Researcher: The target is an AcrR family transcriptional regulator from Crossiella, or possibly one domain of it. Its site combines largely hydrophobic helices with loops bearing charged residues.

The target sequence is: MVVDETGAVRRRRRAPAMSPEQRRTEIIRSTLPLLATHGLNVTTSQIAKAAGIAEGTVFRAFADKTELITACVEAALRVDELVDQLTAIPPEGPLPGRLAAAVGTMDAYFFRMGSVLSTLATTGYRLDDAKHRAQTKQTERLEHLRPVLTAVAGLLGADGARLRVPTEQAVRFLFGLVVSSGLGRAPRQLDQAEIDDVVGFFLHGALTN

The starting minibinder, 73 residues long, is: SPLEELKGEFFFGLALLPFIFMLLYDKYKGDKKELKKIDKEFLKILYKIVNDYPKMHKKLEKEERKANDEDDD

Modelled complex:
């Protein structure tokens, strides 16, 4: 209830609701951690609770649980969010710090993708469903991976001129270091010391003096 | 454990696949027909990795239970 300048009492209108796309995105974001834990065993009640909304709101956004799960898998595979996060890294500051943020971002992306897909797979999900293939058509093109390389190359900035190899090759080397960092152990995210080791190894190998 | 090792290999494979295919993309840069074939192979391998994982997981789960039962004898 709010009193306007004339003293009249008016029922306060709620702020405009999220767009349908924003609502779906927020529900997906809340659901992804639950999929990493529960897979297909997740319930719509758990999803609604995690998202802070009524179950009815989940069903208004998604026709059924299958549609929601498919959208979540697409989100886990989507490089758009990875590119957005990499591009959001502040361009100011020392190169080691910028690269550490990039390494941490890439590592978190791979860990989430692995966690969601492994738990879904072991609870009965199959990726090659015909409906899912239609919705994941965009992931068939390797050109979607180029924006990731471009974003990381952008973090190098003017320092790219100091590389002993072409920038694109250096970025692929950094990517390979991130991918290989978890090999030989149970999956977990890199800690800060491990991130710093990757960046230090990369810079000592990649830069001219 | 064997199950944790399998999971680690799964995570590694999912991360390694785009890395390998970026190298192939660079090799065939400018060849739209070949790049479309490479995209198709990427997705085929990705689907195989994800869809085969539960079979291997179940097999190792059974073997782990059998080994524990034999050790408890």
């Amino acid at each position: 209830m709010v009193v306007d300048e004339t003293g009249a009492v008016r029922r306060r209108r709620r702020a405009p609701a999220m767009s349908p796309e924003q609502r779906r995105t927020e529900i997906i974001r809340s659901t992804l951690p639950l999929l990493a834990t529960h897979g297909l065993n997740v319930t719509t009640s758990q999803i609604a609770k995690a998202a802070g909304i009524a179950e009815g709101t989940v069903f208004r956004a998604f026709a059924d649980k299958t549609e929601l799960i498919t959208a979540c898998v697409e989100a886990a595979l989507r490089v758009d969010e990875l590119v957005d996060q990499l591009t959001a890294i502040p361009p100011e500051g020392p190169l080691p710090g910028r690269l550490a943020a990039a390494v941490g971002t890439m590592d978190a992306y791979f860990f989430r993708m692995g966690s969601v897909l492994s738990t879904l797979a072991t609870t009965g999900y199959r990726l090659d469903d015909a409906k899912h293939r239609a919705q994941t058509k965009q992931t068939e093109r390797l050109e979607h991976l180029r924006p990731v390389l471009t974003a990381v190359a952008g973090l190098l900035g003017a320092d790219g001129a100091r590389l002993r190899v072409p920038t694109e090759q250096a970025v692929r080397f950094l990517f390979g270091l991130v991918v290989s960092s978890g090999l030989g152990r149970a999956p977990r995210q890199l800690d800060q010391a491990e991130i710093d080791d990757v960046v230090g190894f990369f810079l000592h190998g990649a830069l001219t003096n | 454990s064997p199950l944790e090792e399998l999971k680690g290999e799964f995570f590694f494979g999912l991360a390694l696949l785009p890395f390998i295919f970026m190298l192939l993309y660079d090799k065939y840069k400018g060849d739209k027909k070949e790049l479309k074939k490479i995209d198709k192979e990427f997705l085929k391998i990705l689907y195989k990795i994800v869809n085969d994982y539960p079979k291997m997981h179940k097999k190792l789960e059974k073997e782990e239970r059998k080994a524990n039962d034999e050790d408890d004898d």

Modeller: Every structure and change in binding described here comes from computation, with none measured. All edits are to the binder, and residues numbered above 73 belong to the target.

Researcher: In the binder's first helix, Leu16 rests on target Val179. What does phenylalanine in place of Leu16 do?

Modeller: Predicted affinity is about the same, so leucine stays. The ring meets the same valine, apparently gaining nothing from its size.

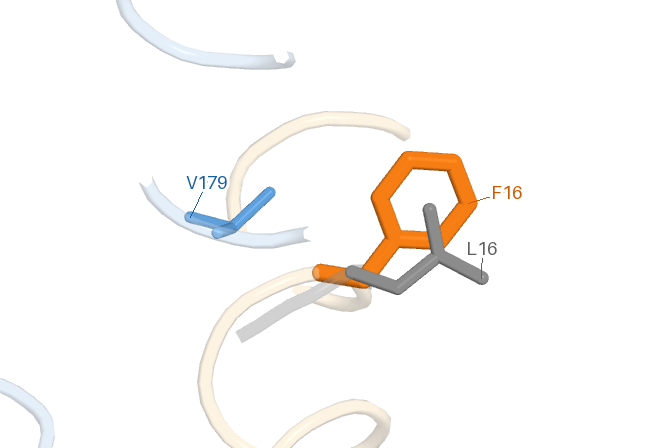
Phenylalanine in place of Leu16 beside Val179, with the old side chain gray, the new one orange and the target blue. Each close-up shows one of several predicted models, with close polar atoms joined by dashes; the text follows the consensus of the predictions, so the two can differ.

Researcher: In the second helix, Asp39 touches target Leu142 and Pro54 touches Ala121. What about asparagine in place of Asp39 with isoleucine in place of Pro54?

Modeller: The pair is predicted to diminish binding and is dropped. Ile54 keeps Ala121, but Asn39 only grazes Leu142. Binder Asn51 also loses its Arg126 contact and its hydrogen bond to the Leu127 backbone, which may contribute.

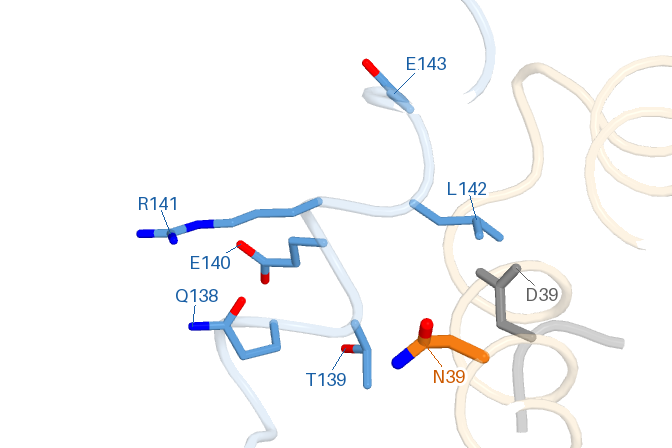
Asparagine in place of Asp39, near target Arg141, Leu142 and Glu143.

Researcher: Phe10 lies against target Leu117 and Ser118. How does threonine in place of Phe10 fare?

Modeller: Predicted affinity is far lower, so phenylalanine stays. No reliable bound arrangement emerges. Threonine is probably too small and polar to cover that helical surface.

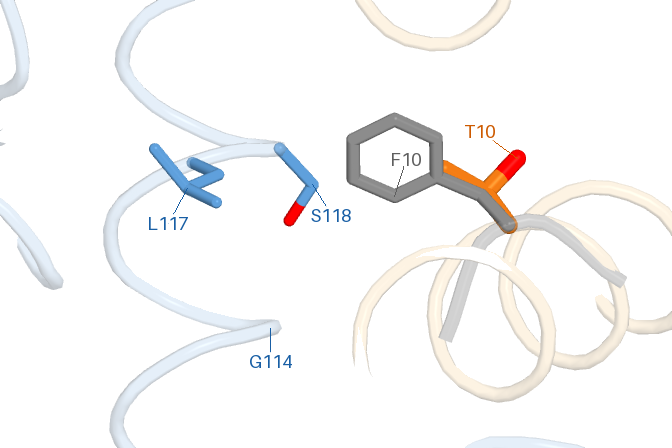
Threonine in place of Phe10, with target Gly114, Leu117 and Ser118.

Researcher: Leu43 has no consistent partner, while Tyr47 touches target Leu127. What about tryptophan in place of Leu43 and isoleucine in place of Tyr47?

Modeller: Together they are predicted to boost binding, giving the best design so far. Trp43 reaches Leu77, Leu127 and His132, while Ile47 meets Leu127 and Asp129. The large ring plausibly fills unused space, though neither edit is tested alone.

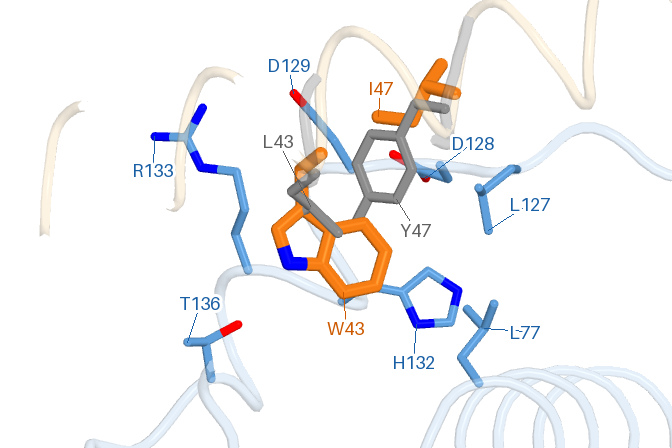
Tryptophan in place of Leu43 and isoleucine in place of Tyr47, near target Leu77, Leu127, Asp129 and His132.

Researcher: Met22 sits against target Leu145 and Leu149. And tryptophan in place of Met22?

Modeller: The predicted effect is neutral, and methionine remains. Tryptophan keeps both leucines and adds Arg172, without evident benefit.

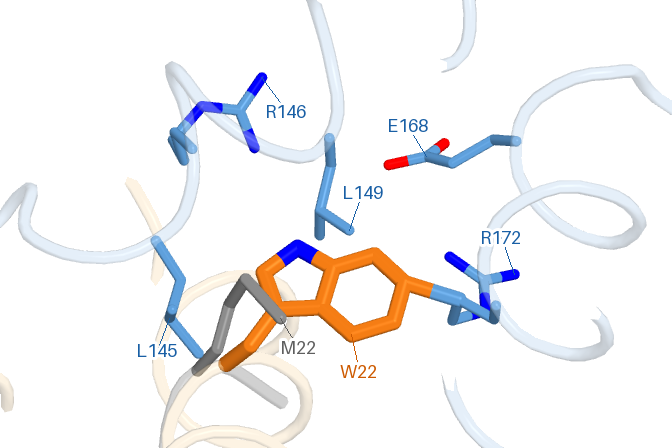
Tryptophan in place of Met22, with target Leu145, Leu149 and Arg172.

Researcher: Phe11 contacts target Phe111, Gly114, Ser115 and Pro187. What happens with arginine in place of Phe11?

Modeller: Predicted affinity is lower, so the edit is discarded. Arginine keeps those neighbours and hydrogen-bonds to Ser115, while binder Phe42 loses Leu142. Placing a charge in this mostly nonpolar patch probably costs more than the bond repays.

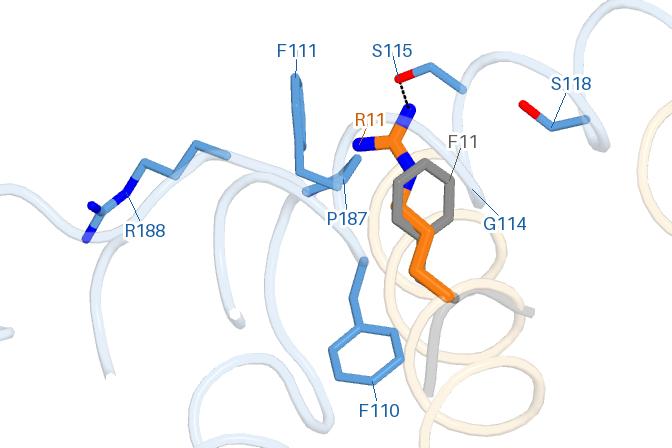
Arginine in place of Phe11, among target Phe111, Gly114, Ser115 and Pro187.

Researcher: Ile47 touches target Leu127 and Asp129, and Tyr53 touches Ser118 and Thr122. What about valine in place of Ile47 with leucine in place of Tyr53?

Modeller: The predicted effect is negative, and neither is kept. Both retain their partners, and Leu53 adds Ala121, so the contacts don't explain the decline.

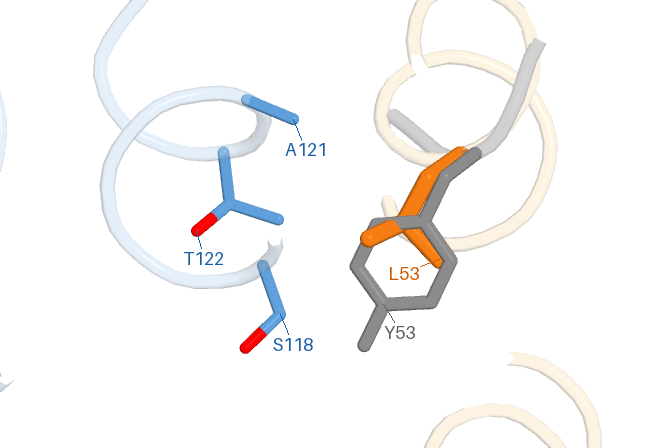
Leucine in place of Tyr53, beside target Ser118, Ala121 and Thr122.

Researcher: Lys7 leans on target Pro187, and Asp26 forms a salt bridge with Arg146. How about tyrosine in place of Lys7 and arginine in place of Asp26?

Modeller: They are predicted to diminish binding sharply and are dropped. Tyr7 adds Ser118. Arg26 pairs with Glu168 but approaches Arg172, which loses contact with binder Leu23. Charge repulsion is plausible, though the tyrosine may share responsibility.

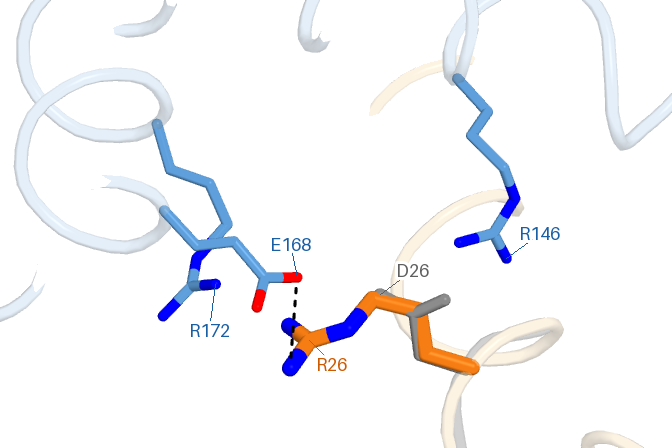
Arginine in place of Asp26, with target Arg146, Glu168 and Arg172.

Researcher: Tyr53 and His57 both touch target Thr122, the tyrosine also meeting Ser118. What follows from arginine in place of Tyr53 and tyrosine in place of His57?

Modeller: Predicted affinity is much lower, so both originals stay. Tyr57 keeps Thr122, but Arg53 finds no lasting contact. Losing the ring at 53 may be the cause, although it isn't isolated.

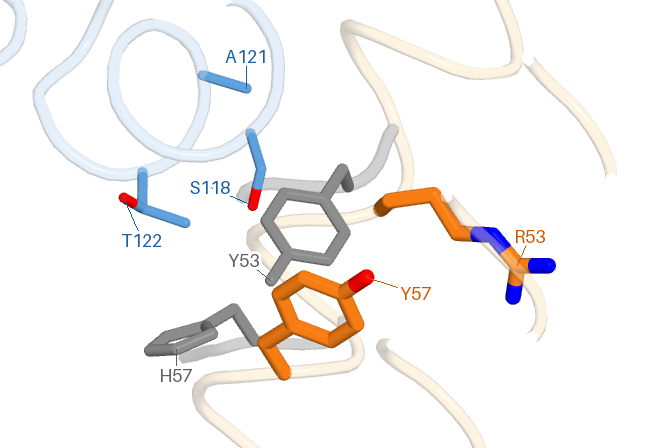
Arginine in place of Tyr53 and tyrosine in place of His57, near target Ser118, Ala121 and Thr122.

Researcher: Asp26 still pairs with target Arg146. What does isoleucine in place of Asp26 do?

Modeller: Predicted binding hardly changes, and aspartate stays. Isoleucine trades the salt bridge for contact with Leu149, suggesting that the bridge is replaceable.

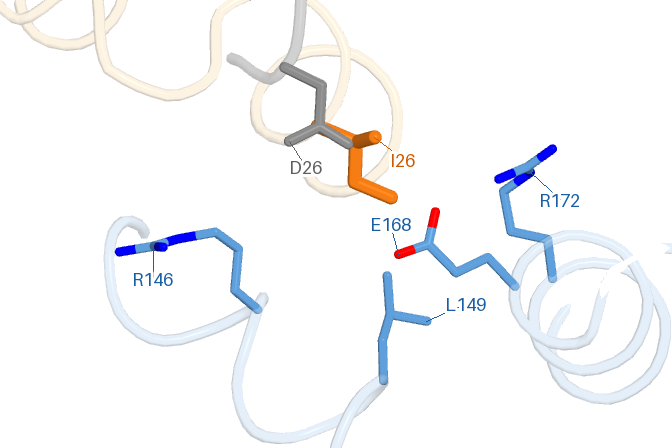
Isoleucine in place of Asp26, near target Arg146 and Leu149.

Researcher: Phe19 touches target Arg172 and Phe175, while Trp43 touches Leu77, Leu127 and His132. What about leucine in place of Phe19 with histidine in place of Trp43?

Modeller: The predicted effect is neutral, so neither carries forward. Leu19 keeps both partners. His43 leaves the leucines and contacts Asp129, His132, Arg133 and Arg141, perhaps compensating through polar neighbours.

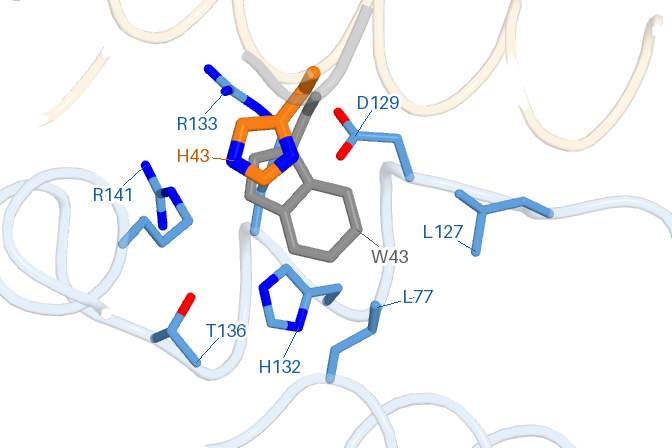
Histidine in place of Trp43, among target Asp129, His132, Arg133 and Arg141.

Researcher: And leucine in place of Phe19 alone, where the ring meets Arg172 and Phe175?

Modeller: This trial leaves predicted affinity similar, and phenylalanine stays. Leucine retains only Phe175, and binder Asp26 loses its salt bridge, so neither lost contact seems essential.

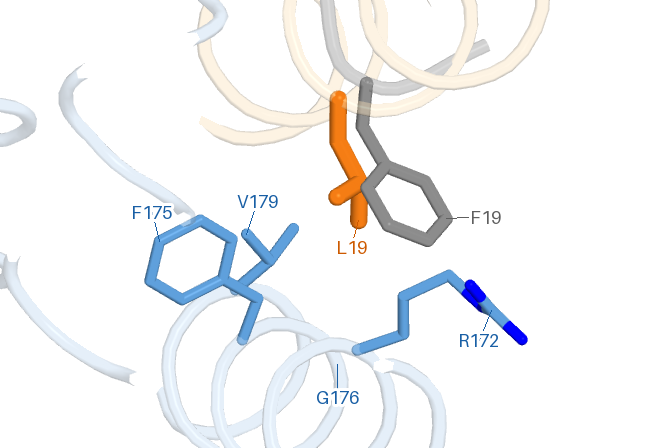
Leucine in place of Phe19, beside target Arg172 and Phe175.

Researcher: Tyr25 and Phe42 both touch target Leu142, and Tyr25 hydrogen-bonds to Glu143. How do glutamate in place of Tyr25 and tyrosine in place of Phe42 fare?

Modeller: Predicted affinity is higher, making this the best design so far. Glu25 forms a salt bridge with Arg141 and a hydrogen bond with His144. Tyr42 meets Arg141 and hydrogen-bonds to Glu143. Polar partners seem to suit this charged loop, with credit going to the pair.

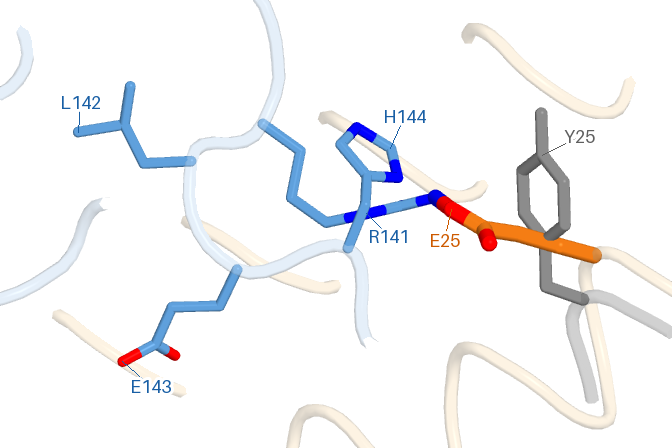
Glutamate in place of Tyr25, with target Arg141, Leu142, Glu143 and His144.

Researcher: Pro18, within the first helix, touches target Glu143 and Leu145. What about phenylalanine in place of Pro18?

Modeller: The predicted effect is positive, and the edit joins the best design so far. Phe18 reaches Val79, Tyr109 and Phe110 while keeping Leu145. Binder Phe19 gains Gly176 and Val179, and Met22 exchanges Arg146 for Val148. The ring likely fills a hydrophobic pocket, and removing proline may also steady the helix.

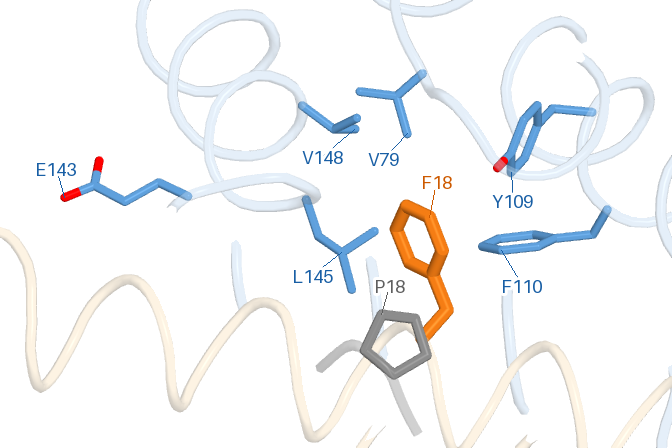
Phenylalanine in place of Pro18, among target Val79, Tyr109, Phe110 and Leu145.

Researcher: Phe11 still covers the patch around target Phe111, and Val50 touches Leu127. What happens with isoleucine in place of Phe11 and aspartate in place of Val50?

Modeller: Predicted affinity holds level, and neither is adopted. Ile11 keeps only Phe111 and Gly114. Asp50 pairs with Arg126 and hydrogen-bonds to the Leu127 backbone, while binder Trp43 loses Leu127. Gains and losses may cancel.

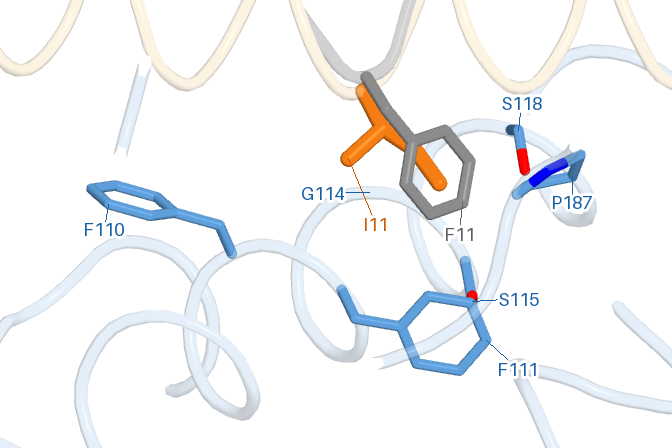
Isoleucine in place of Phe11, near target Phe111, Gly114, Ser115 and Pro187.

Researcher: Phe19 now touches target Phe175, Gly176 and Val179, and Leu35 touches Leu142 and Glu143. What about serine in place of Phe19 and alanine in place of Leu35?

Modeller: Little changes in predicted binding, so both originals remain. Ser19 merely brushes Phe175 and Val179, and Ala35 keeps Leu142. Bulk at these positions appears dispensable.

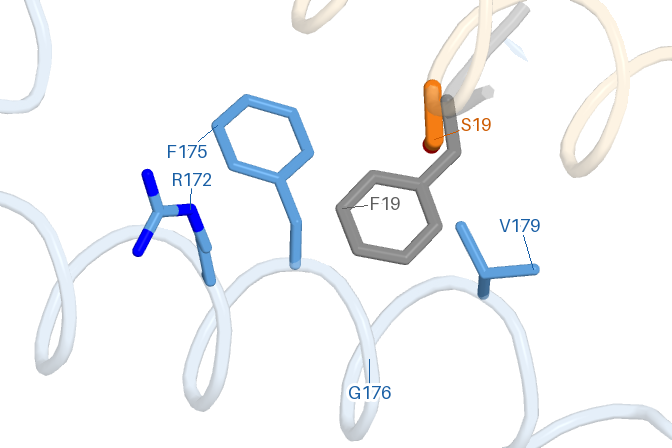
Serine in place of Phe19, with target Phe175, Gly176 and Val179.

Researcher: Lys36 touches target Leu142. Trp43 meets Leu77, Leu127 and Asp129 and hydrogen-bonds to His132. How about phenylalanine in place of Lys36 with tyrosine in place of Trp43?

Modeller: The predicted effect is neutral, and the pair is set aside. Phe36 adds Gln138, while Tyr43 loses Leu77 and the hydrogen bond. A new salt bridge from binder Asp39 to Arg141 may help compensate.

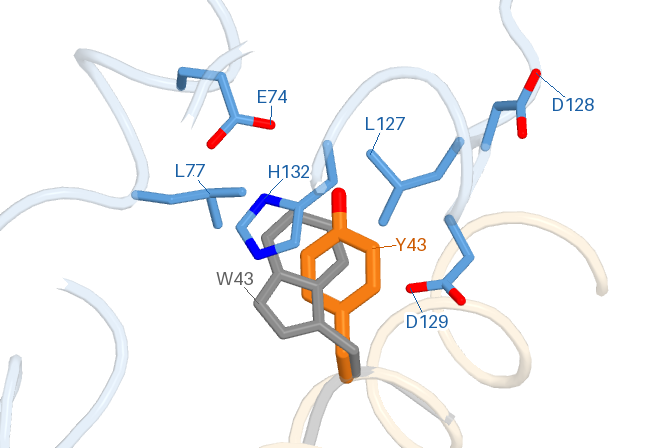
Tyrosine in place of Trp43, near target Leu77, Leu127, Asp129 and His132.

Researcher: Which design ranks best overall?

Modeller: The one carrying Phe18, Glu25, Tyr42, Trp43 and Ile47. Its predicted affinity is far higher than the starting design's, and its interface is confidently modelled.

Its sequence is: SPLEELKGEFFFGLALLFFIFMLLEDKYKGDKKELKKIDKEYWKILIKIVNDYPKMHKKLEKEERKANDEDDD

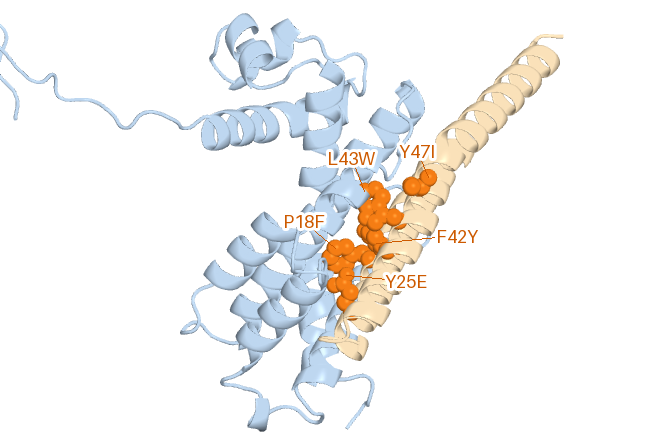
The whole final complex, with the target pale blue, the binder pale orange and side chains differing from the start as orange spheres.

Researcher: What does this target want from a binder?

Modeller: The predictions favor a hydrophobic first helix, with Phe10 against target Leu117, Phe18 beside Tyr109 and Phe110, and a nonpolar residue at 11. On the second helix, they favor Trp43 with Ile47 around target Leu127, though other rings at 43 are tolerated in paired edits, and probably Tyr53 against Thr122. The polar pair Glu25 and Tyr42 suits the region around target His144, where Glu25 ends up hydrogen-bonding to the backbone.

Positions 16, 19 and 22 tolerate the replacements tried. The predictions argue against a small polar residue at 10 and arginine at 11. Less certainly, because those edits come in pairs, they also disfavor replacing Tyr53 or putting positive charge at 26, near the target's arginines.